Side-chain changes in a minibinder against a TetR-type protein

The target was a helix-turn-helix (HTH) TetR-type domain-containing protein from a Marinimicrobia bacterium. Its site was largely helical, centred on Glu68, Gln71, Ser72 and the adjoining loop residues Gln73 and Asp74, with Lys3 and Lys10 forming a positively charged flank.

Target sequence, possibly a single domain: MDKTKKIILKEGFNSVIRNGIRSFTVESLASSLSMSKKTIYSYFPKKEILIKKIIDFRMKKLSNEFREIIQSQDDAIVQFIEVRNHHIKFANKLNLKKLTYIKARHPHIWEIIEQHRLDRKAIYMEIFKLAKSQSYLRSNLEPSTCASIYMNVINSTFQPDFLNNNELELNETIDHLRKILSYGFFNDKAINKMKKYGG

Starting binder sequence: NDLADKIADEAEADDSGPNPPIKRFFRKIIRFLRRRMRAVRDLKRALEDAEDNGAPEDYTDLIEFLKDLFEDLYEQKQAVKAKLAAV

Computed backbone of the complex, before any changes:
Amino acid sequence: MDKTKKIILKEGFNSVIRNGIRSFTVESLASSLSMSKKTIYSYFPKKEILIKKIIDFRMKKLSNEFREIIQSQDDAIVQFIEVRNHHIKFANKLNLKKLTYIKARHPHIWEIIEQHRLDRKAIYMEIFKLAKSQSYLRSNLEPSTCASIYMNVINSTFQPDFLNNNELELNETIDHLRKILSYGFFNDKAINKMKKYGG
Amino acid sequence: NDLADKIADEAEADDSGPNPPIKRFFRKIIRFLRRRMRAVRDLKRALEDAEDNGAPEDYTDLIEFLKDLFEDLYEQKQAVKAKLAAV
């Protein structure tokens, strides 16, 4: 990818975080990069195309960051903790209400986000398969079922409407899920490893 | 962290198989490659974060080098893992 394209996409995502997609303008992005609008439009002919590419670029980057974690670790519990913690760090930057707005008003952008989410499920599948082979998984749990349940619980629990309707504070909910999911999936060997690693 | 210390830790974890010295050697190499991969990953991520936070330096070429280095280290680690499995 062209270096200038990457610069535009990186700062574009920072603008999306600060301003939201609803308030995003090419003018503001151009100003923050000390570029003309003409220069940005030469790479991305329309605002909608630019926003699509910004979201796709950052979701690809997130998925690659998860893959780098699993490639640089050979213990499934370490992989699980590091991927989870990295996902939480990213989620704290991301306003879940902004994603709800995208789904309602920008379905083609939402499809991009959903495809990347499907790819991230595969990463958790790899982690649970390794966990089983390393004797971390509780008896009679299958990795594919664990990955499906894990992804469904995370996706459903951290919807803005679910949190608001049940008056759930984000950090307290994260802490409860860490305990419930870890003790549910993993045996004492895994839990002891988590305690030593800090997770 | 000294490579020798890390090799000793790996050796203590390995008490199986008919060829302990050769398996221990391959496991030491895998651990070294894994630690180098993590260091490269963490540095690349720190440079990316610095750019996102407005650092005046241009780290694009270094980030691409670190990405390529990480991939090369991964391929080496997988190759050594294959050699270990064949022993």

The 87-residue binder initially met this site with its second and third helices and the loop between them. All structures and binding outcomes described here are computational predictions, not experimental measurements. Each step altered the best design so far, called the template, and was compared with it.

1. Ala8Asp, in the binder's first helix, was expected to enhance affinity and became part of the template. Neither side chain held a steady target contact, so the gain had no direct explanation. Elsewhere, binder Leu3 and Ile7 settled against target Tyr197 and Asp75, respectively, and binder Asp52 formed a salt bridge with target Lys61, while binder Arg45 left target His86. The change may have helped indirectly, by bringing the first helix into the interface.

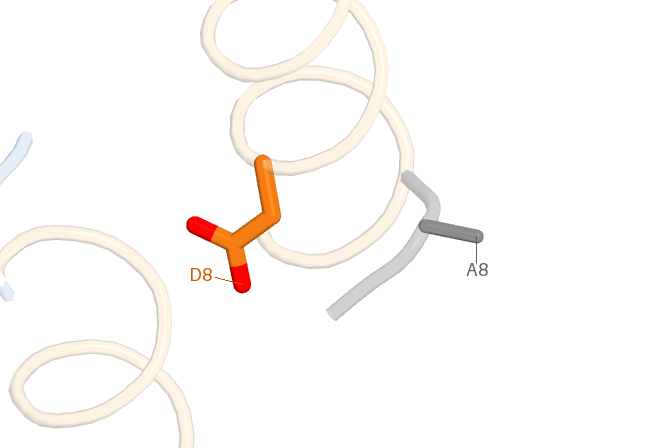
Ala8Asp, with the old binder laid onto the new pose and no target residue near enough to draw; close-ups show old side chains in gray, new ones in orange and target residues in blue. The close-ups each come from a single predicted structure, whose polar contacts are dashed; the description keeps to bonds found in a majority of the models.

2. Asp52Arg, in the second helix, came out far behind in the prediction and was discarded. The aspartate had paired with target Lys61, whereas the variant could not be placed reliably on the target. Reversing the charge probably turned an attraction into a repulsion.

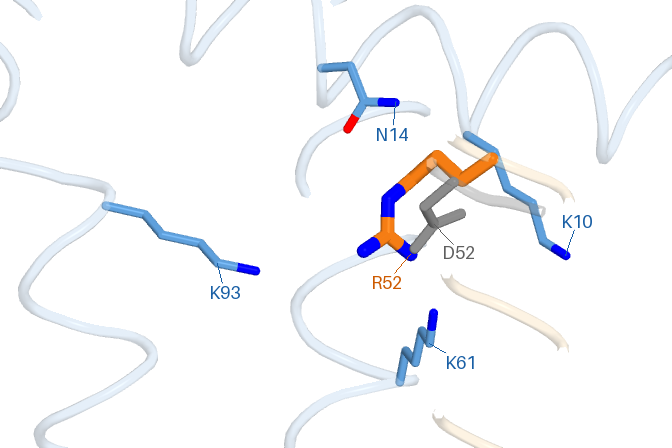
Asp52Arg laid onto the earlier pose, with target Lys10, Asn14, Lys61 and Lys93.

3. Leu3Lys and Ile22Glu together greatly reduced predicted binding, and neither was kept. Binder Leu3 had rested against target Val78 and Tyr197, but lysine found no lasting partner; position 22, in the second helix, had none before or after. The binder also lost its Ile7 contact with target Asp75 and its Asp52 bridge to target Lys61, despite new contacts with target Ser72 and Lys6. Loss of hydrophobic packing was a plausible cause, although the two changes were not separated.

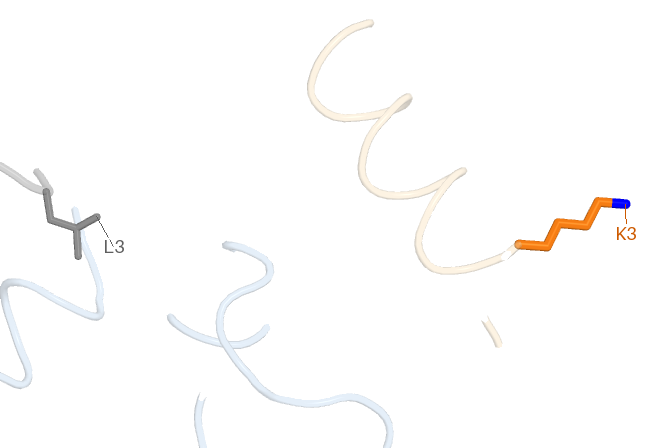
Leu3Lys, with the old binder laid onto the new pose and no target residue near enough to draw.

4. With Arg41Gln and Lys81Arg, the binder was much less likely to bind, by the model, and the template stood. In the second helix, Arg41 had lain against target Glu68, hydrogen-bonded to Ser72 and formed a salt bridge with Glu82. In the third, Lys81 had paired with target Asp74. The variant's placement was uncertain. Glutamine removed a positive charge from an acidic neighbourhood, but the change at position 81 may also have contributed.

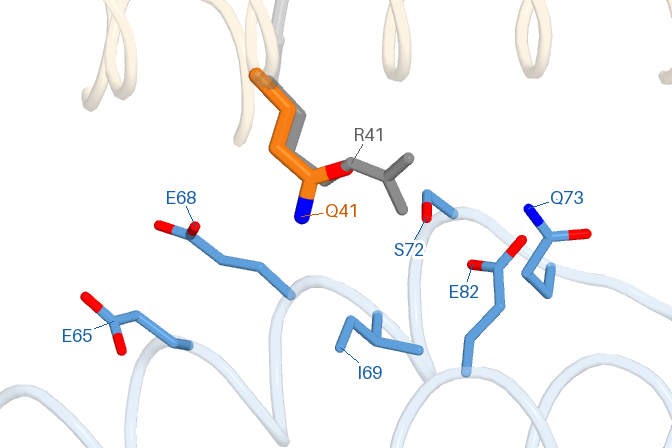
Arg41Gln, with target Glu65, Glu68, Ile69, Ser72, Gln73 and Glu82.

5. Lys77Arg, in the third helix, was expected to reduce affinity and was not retained. Arginine preserved the hydrogen bond to the backbone of target Gln71 and the salt bridge with Asp74, but lost the lysine's close packing against Asp74. Binder Arg38 gained a contact with target Ser72. The broad guanidinium group perhaps fitted beside the target loop less well than a compact amine.

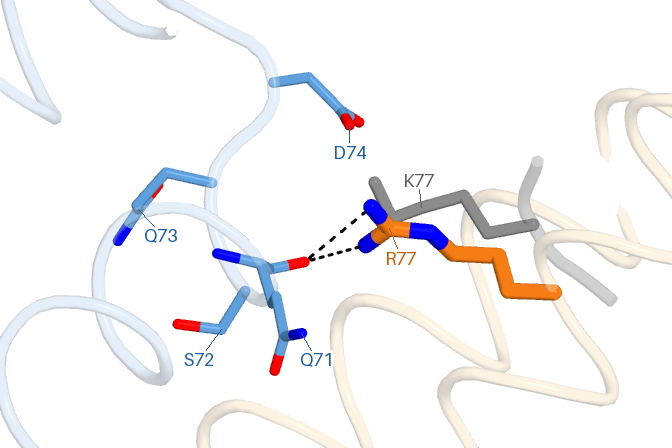
Lys77Arg, with target Gln71, Ser72, Gln73 and Asp74.

6. Leu3Asp sharply reduced predicted binding, so leucine remained. Its contacts with target Val78 and Tyr197 gave way to a complex with no dependable arrangement. Together with step 3, this suggested that the patch suited a nonpolar side chain better than a charge of either sign.

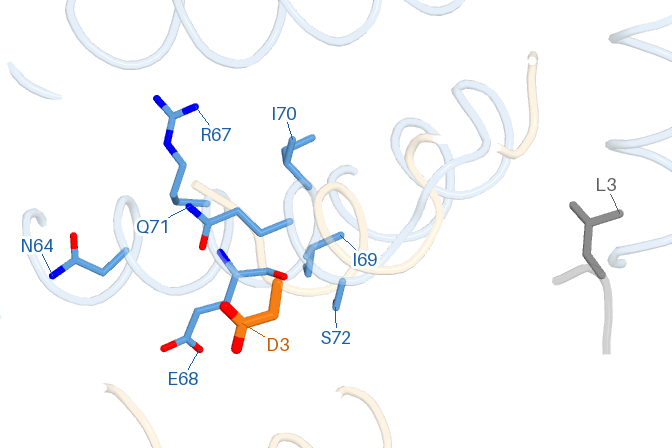
Leu3Asp laid onto the earlier pose, with target Asn64 and the stretch from Arg67 to Ser72.

7. Arg45Trp, in the second helix, came out ahead in the prediction and entered the template. Arginine had hydrogen-bonded to the backbone of target Glu65 and formed a salt bridge with Glu68. Tryptophan instead lay against Glu65, Ile69 and His86, while making a hydrogen bond to Glu68. A ring able both to cover this surface and to donate a hydrogen bond apparently outweighed the lost charge pair.

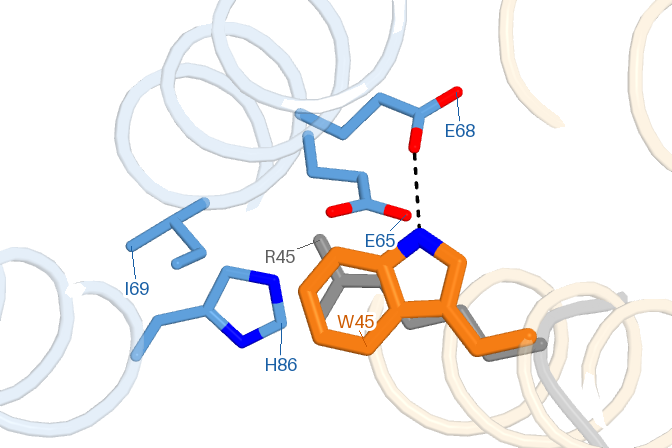
Arg45Trp, with target Glu65, Glu68, Ile69 and His86.

8. Glu10Asp, in the first helix, made the binder far less likely to bind, by the model, and was dropped. Glutamate had formed a salt bridge with target Lys196 and a hydrogen bond with Tyr197; with aspartate, the binding geometry was unresolved. Since the charge was conserved, shorter reach or aspartate's weaker tendency to form helices may have been responsible.

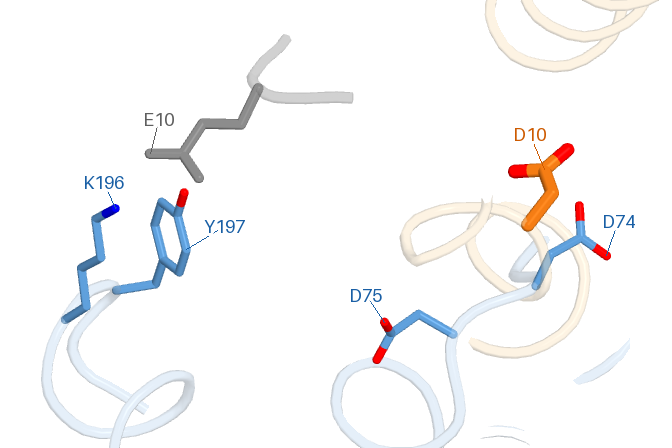
Glu10Asp laid onto the earlier pose, with target Asp74, Asp75, Lys196 and Tyr197.

9. Arg41Tyr was expected to reduce affinity greatly, and arginine stayed. It had lain along target Glu68 and hydrogen-bonded to Ser72, whereas the tyrosine variant yielded no trustworthy complex. Both replacements tried here, glutamine and tyrosine, lacked arginine's charge and long, flexible reach, which probably suited this acidic surface.

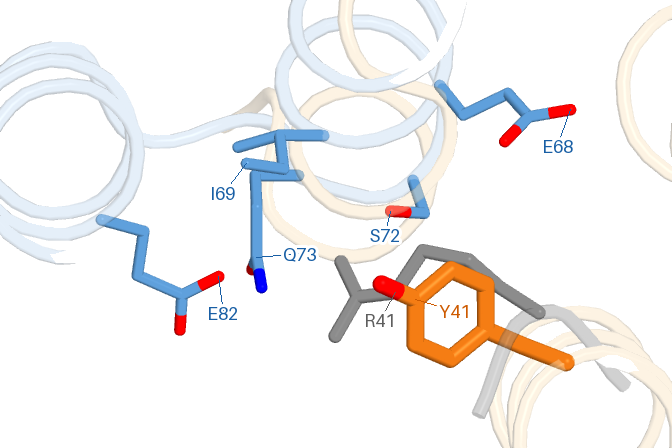
Arg41Tyr laid onto the earlier pose, with target Glu68, Ile69, Ser72, Gln73 and Glu82.

10. Glu48Asp and Asp52Asn, both in the second helix, came out far behind in the prediction and were set aside. Binder Glu48 had sat near the like-charged target Glu65, while binder Asp52 had a backbone hydrogen bond with target Asn14 and a salt bridge with Lys61. The variant had no well-defined position on the target. Losing the negative charge at position 52 was a possible cause, consistent with step 2, but the shortening at position 48 could not be excluded.

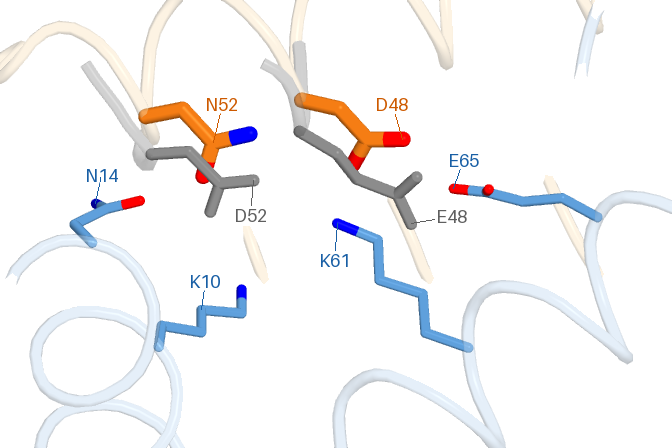
Glu48Asp and Asp52Asn laid onto the earlier pose, with target Lys10, Asn14, Lys61 and Glu65.

11. Ile7Val, in the first helix, reduced predicted binding and was not adopted. Isoleucine had touched target Val78, Lys193 and Tyr197. Valine kept Lys193 and gained Lys196, but lost Val78 and Tyr197. Being one carbon smaller, it seemed unable to fill the hydrophobic part of the patch.

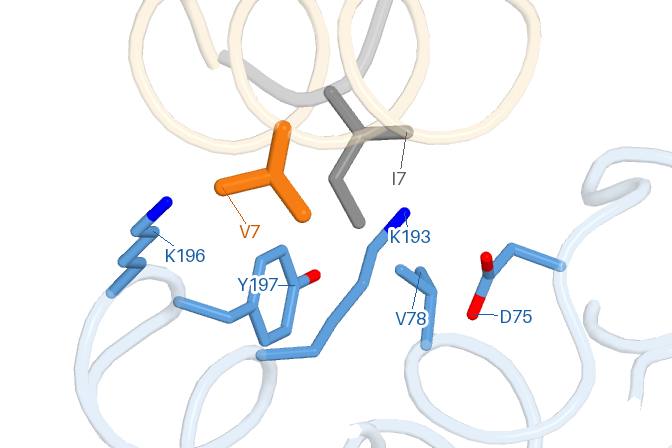
Ile7Val, with target Asp75, Val78, Lys193, Lys196 and Tyr197.

12. Lys44Arg, in the second helix, left predicted binding essentially unchanged, and the template kept lysine. Both side chains formed a salt bridge with target Glu68, suggesting that either positive group could serve here.

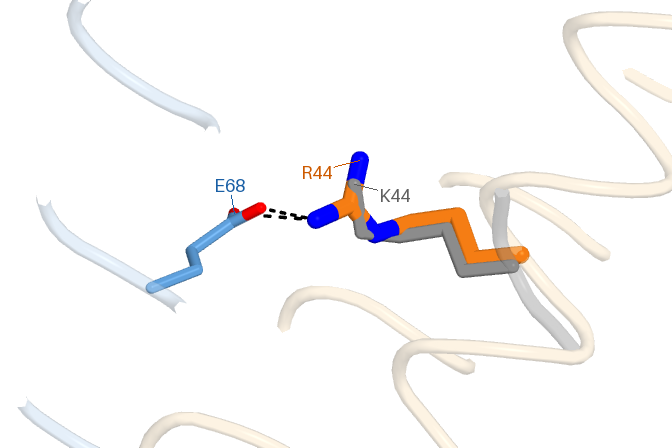
Lys44Arg, with target Glu68.

13. Phe70Ser, in the third helix, was expected to reduce affinity and was not carried forward. The phenyl ring had covered target Glu68, Gln71 and Ser72, while serine maintained no contact. Although those target residues are polar, their carbon atoms presumably offered a surface for a broad, flat side chain.

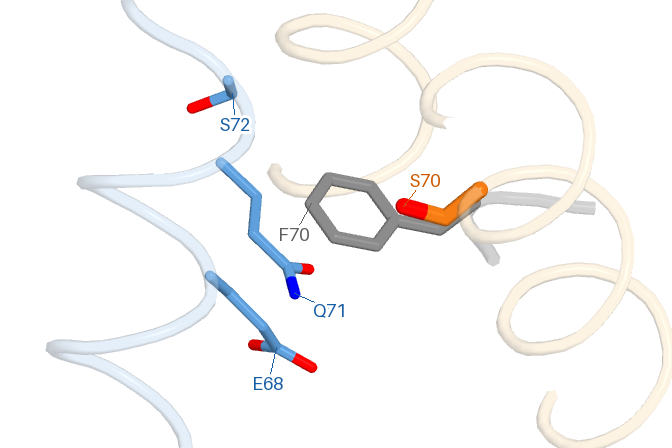
Phe70Ser, with target Glu68, Gln71 and Ser72.

14. Phe70Ile came out far behind in the prediction, so phenylalanine again remained. Isoleucine only grazed target Gln71 and lost Glu68 and Ser72, implying that hydrophobicity could not replace the ring's size and shape. The contacts did not explain why it fared worse than serine.

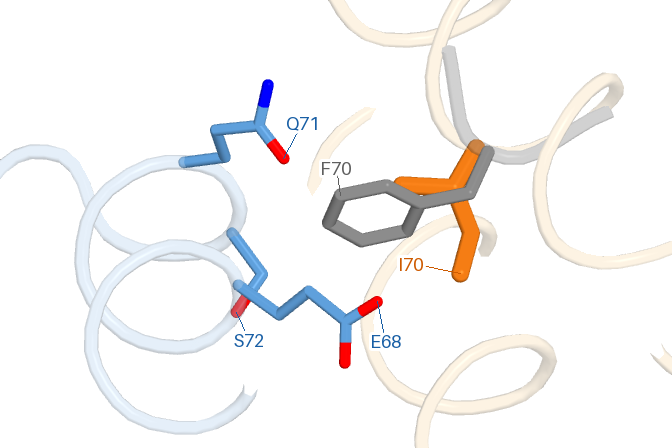
Phe70Ile, with target Glu68, Gln71 and Ser72.

15. Glu12Leu and Trp45His together improved predicted binding, and both joined the template. In the first helix, leucine reached target Asp74, where glutamate had had no steady partner. Histidine preserved the tryptophan's contacts with target Glu65, Ile69 and His86 and its hydrogen bond to Glu68. Binder Asp8, Arg41 and Lys44 gained packing against target Gln73, Ile69 and Glu68, respectively. Meanwhile, binder Glu10 lost its bridge to target Lys196, and binder Arg34 its packing on target Gln73 and Asp74. Removing an acid near target Asp74 may have helped, as may the smaller ring, but neither change was tested alone.

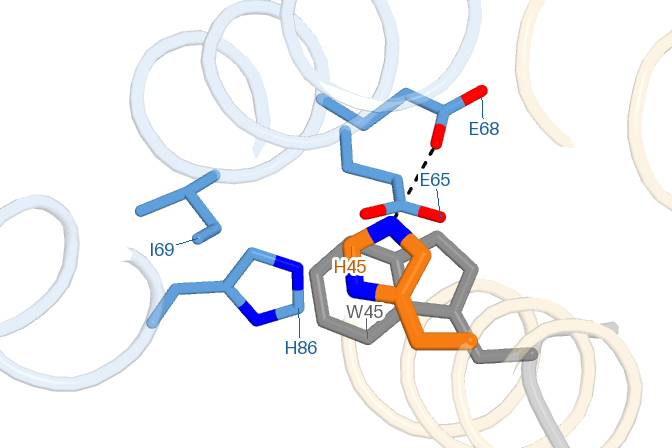
Trp45His, with target Glu65, Glu68, Ile69 and His86.

16. Ala4Asp and Ala11Asp, both in the first helix, made binding much less likely, by the model, and were discarded. The alanines had sat against target Tyr197 and Asp75, respectively, and the variant could not be positioned with any certainty. Burying a charge against the tyrosine or placing one acid beside another could each have been costly.

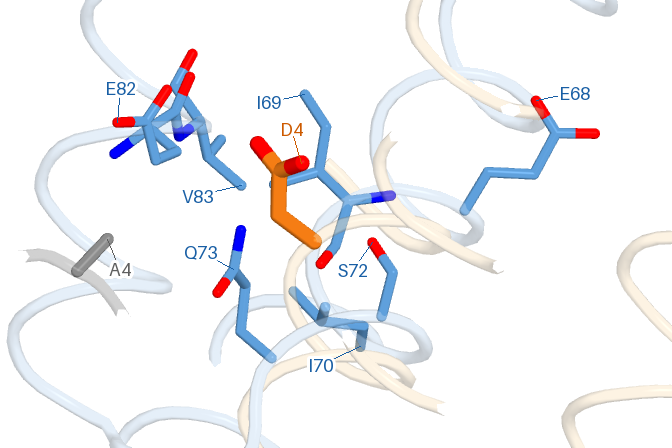
Ala4Asp laid onto the earlier pose, with target Glu68, Ile69, Ile70, Ser72, Gln73, Glu82 and Val83.

17. His45Tyr and Asp61Ser reduced predicted binding, leaving the template as it was. Tyrosine kept the contact with target Glu65 and the hydrogen bond to Glu68, but lost Ile69 and His86. Serine, in the third helix, gave up the aspartate's salt bridge with target Lys3. Binder Glu48 gained a bridge to target Lys61, but packing loosened at binder Arg41, Lys44 and Glu48. Either the ring's altered fit or the missing charge could have accounted for the decline.

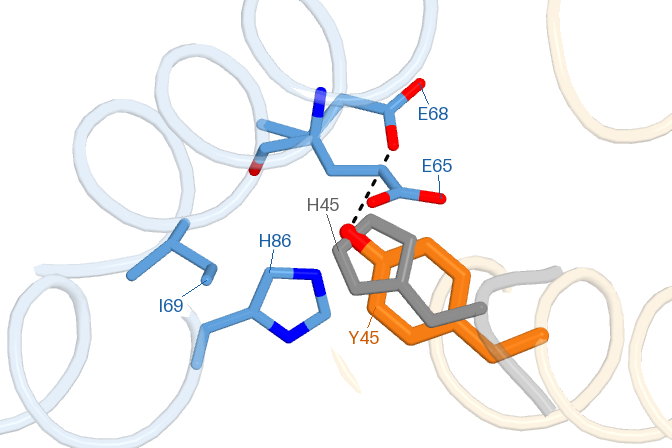
His45Tyr, with target Glu65, Glu68, Ile69 and His86.

The best design was that of step 15, which differed from the start by Ala8Asp, Glu12Leu and Arg45His. It came out far ahead of the starting binder in the prediction, with a confidently modelled interface involving all three helices. Its Asp8, initially without a partner, now hydrogen-bonded to the backbone of target Asp74 and Asp75.

Final binder sequence: NDLADKIDDEALADDSGPNPPIKRFFRKIIRFLRRRMRAVRDLKHALEDAEDNGAPEDYTDLIEFLKDLFEDLYEQKQAVKAKLAAV

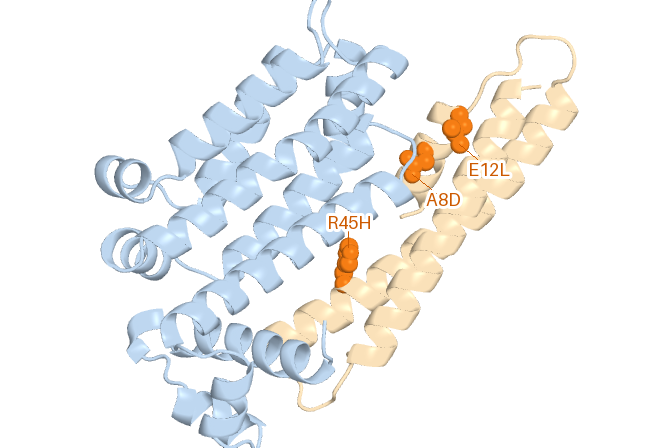
The whole final complex, with the target in pale blue, the binder in pale orange and the side chains that differ from the start as orange spheres.

At the centre of the site, around target Glu68 to Asp74, the predictions favored the binder's Phe70 ring and positive side chains: arginine at position 41, lysine at 77, and either at 44. At binder position 45, they favored tryptophan or histidine, rings that reached target Ile69 and His86 while hydrogen-bonding to Glu68. Along the binder's first helix, they favored nonpolar Leu3 and Ile7 against target Val78 and Tyr197, and Asp8 beside the target loop. Leu12 and the alanines at 4 and 11 also belonged to the preferred design, though none was tested singly. On the target's basic flank, the predictions favored acidic partners, most clearly binder Asp52, which finally paired with target Arg58 and Lys93.

The predictions weighed against placing charges on the hydrophobic patch, removing the charges at binder positions 41 and 52, and replacing the ring at 70 with a smaller side chain. They also disfavored the seemingly conservative Ile7Val, Glu10Asp and Lys77Arg, suggesting that this target required the appropriate length and shape of side chain as well as complementary charge.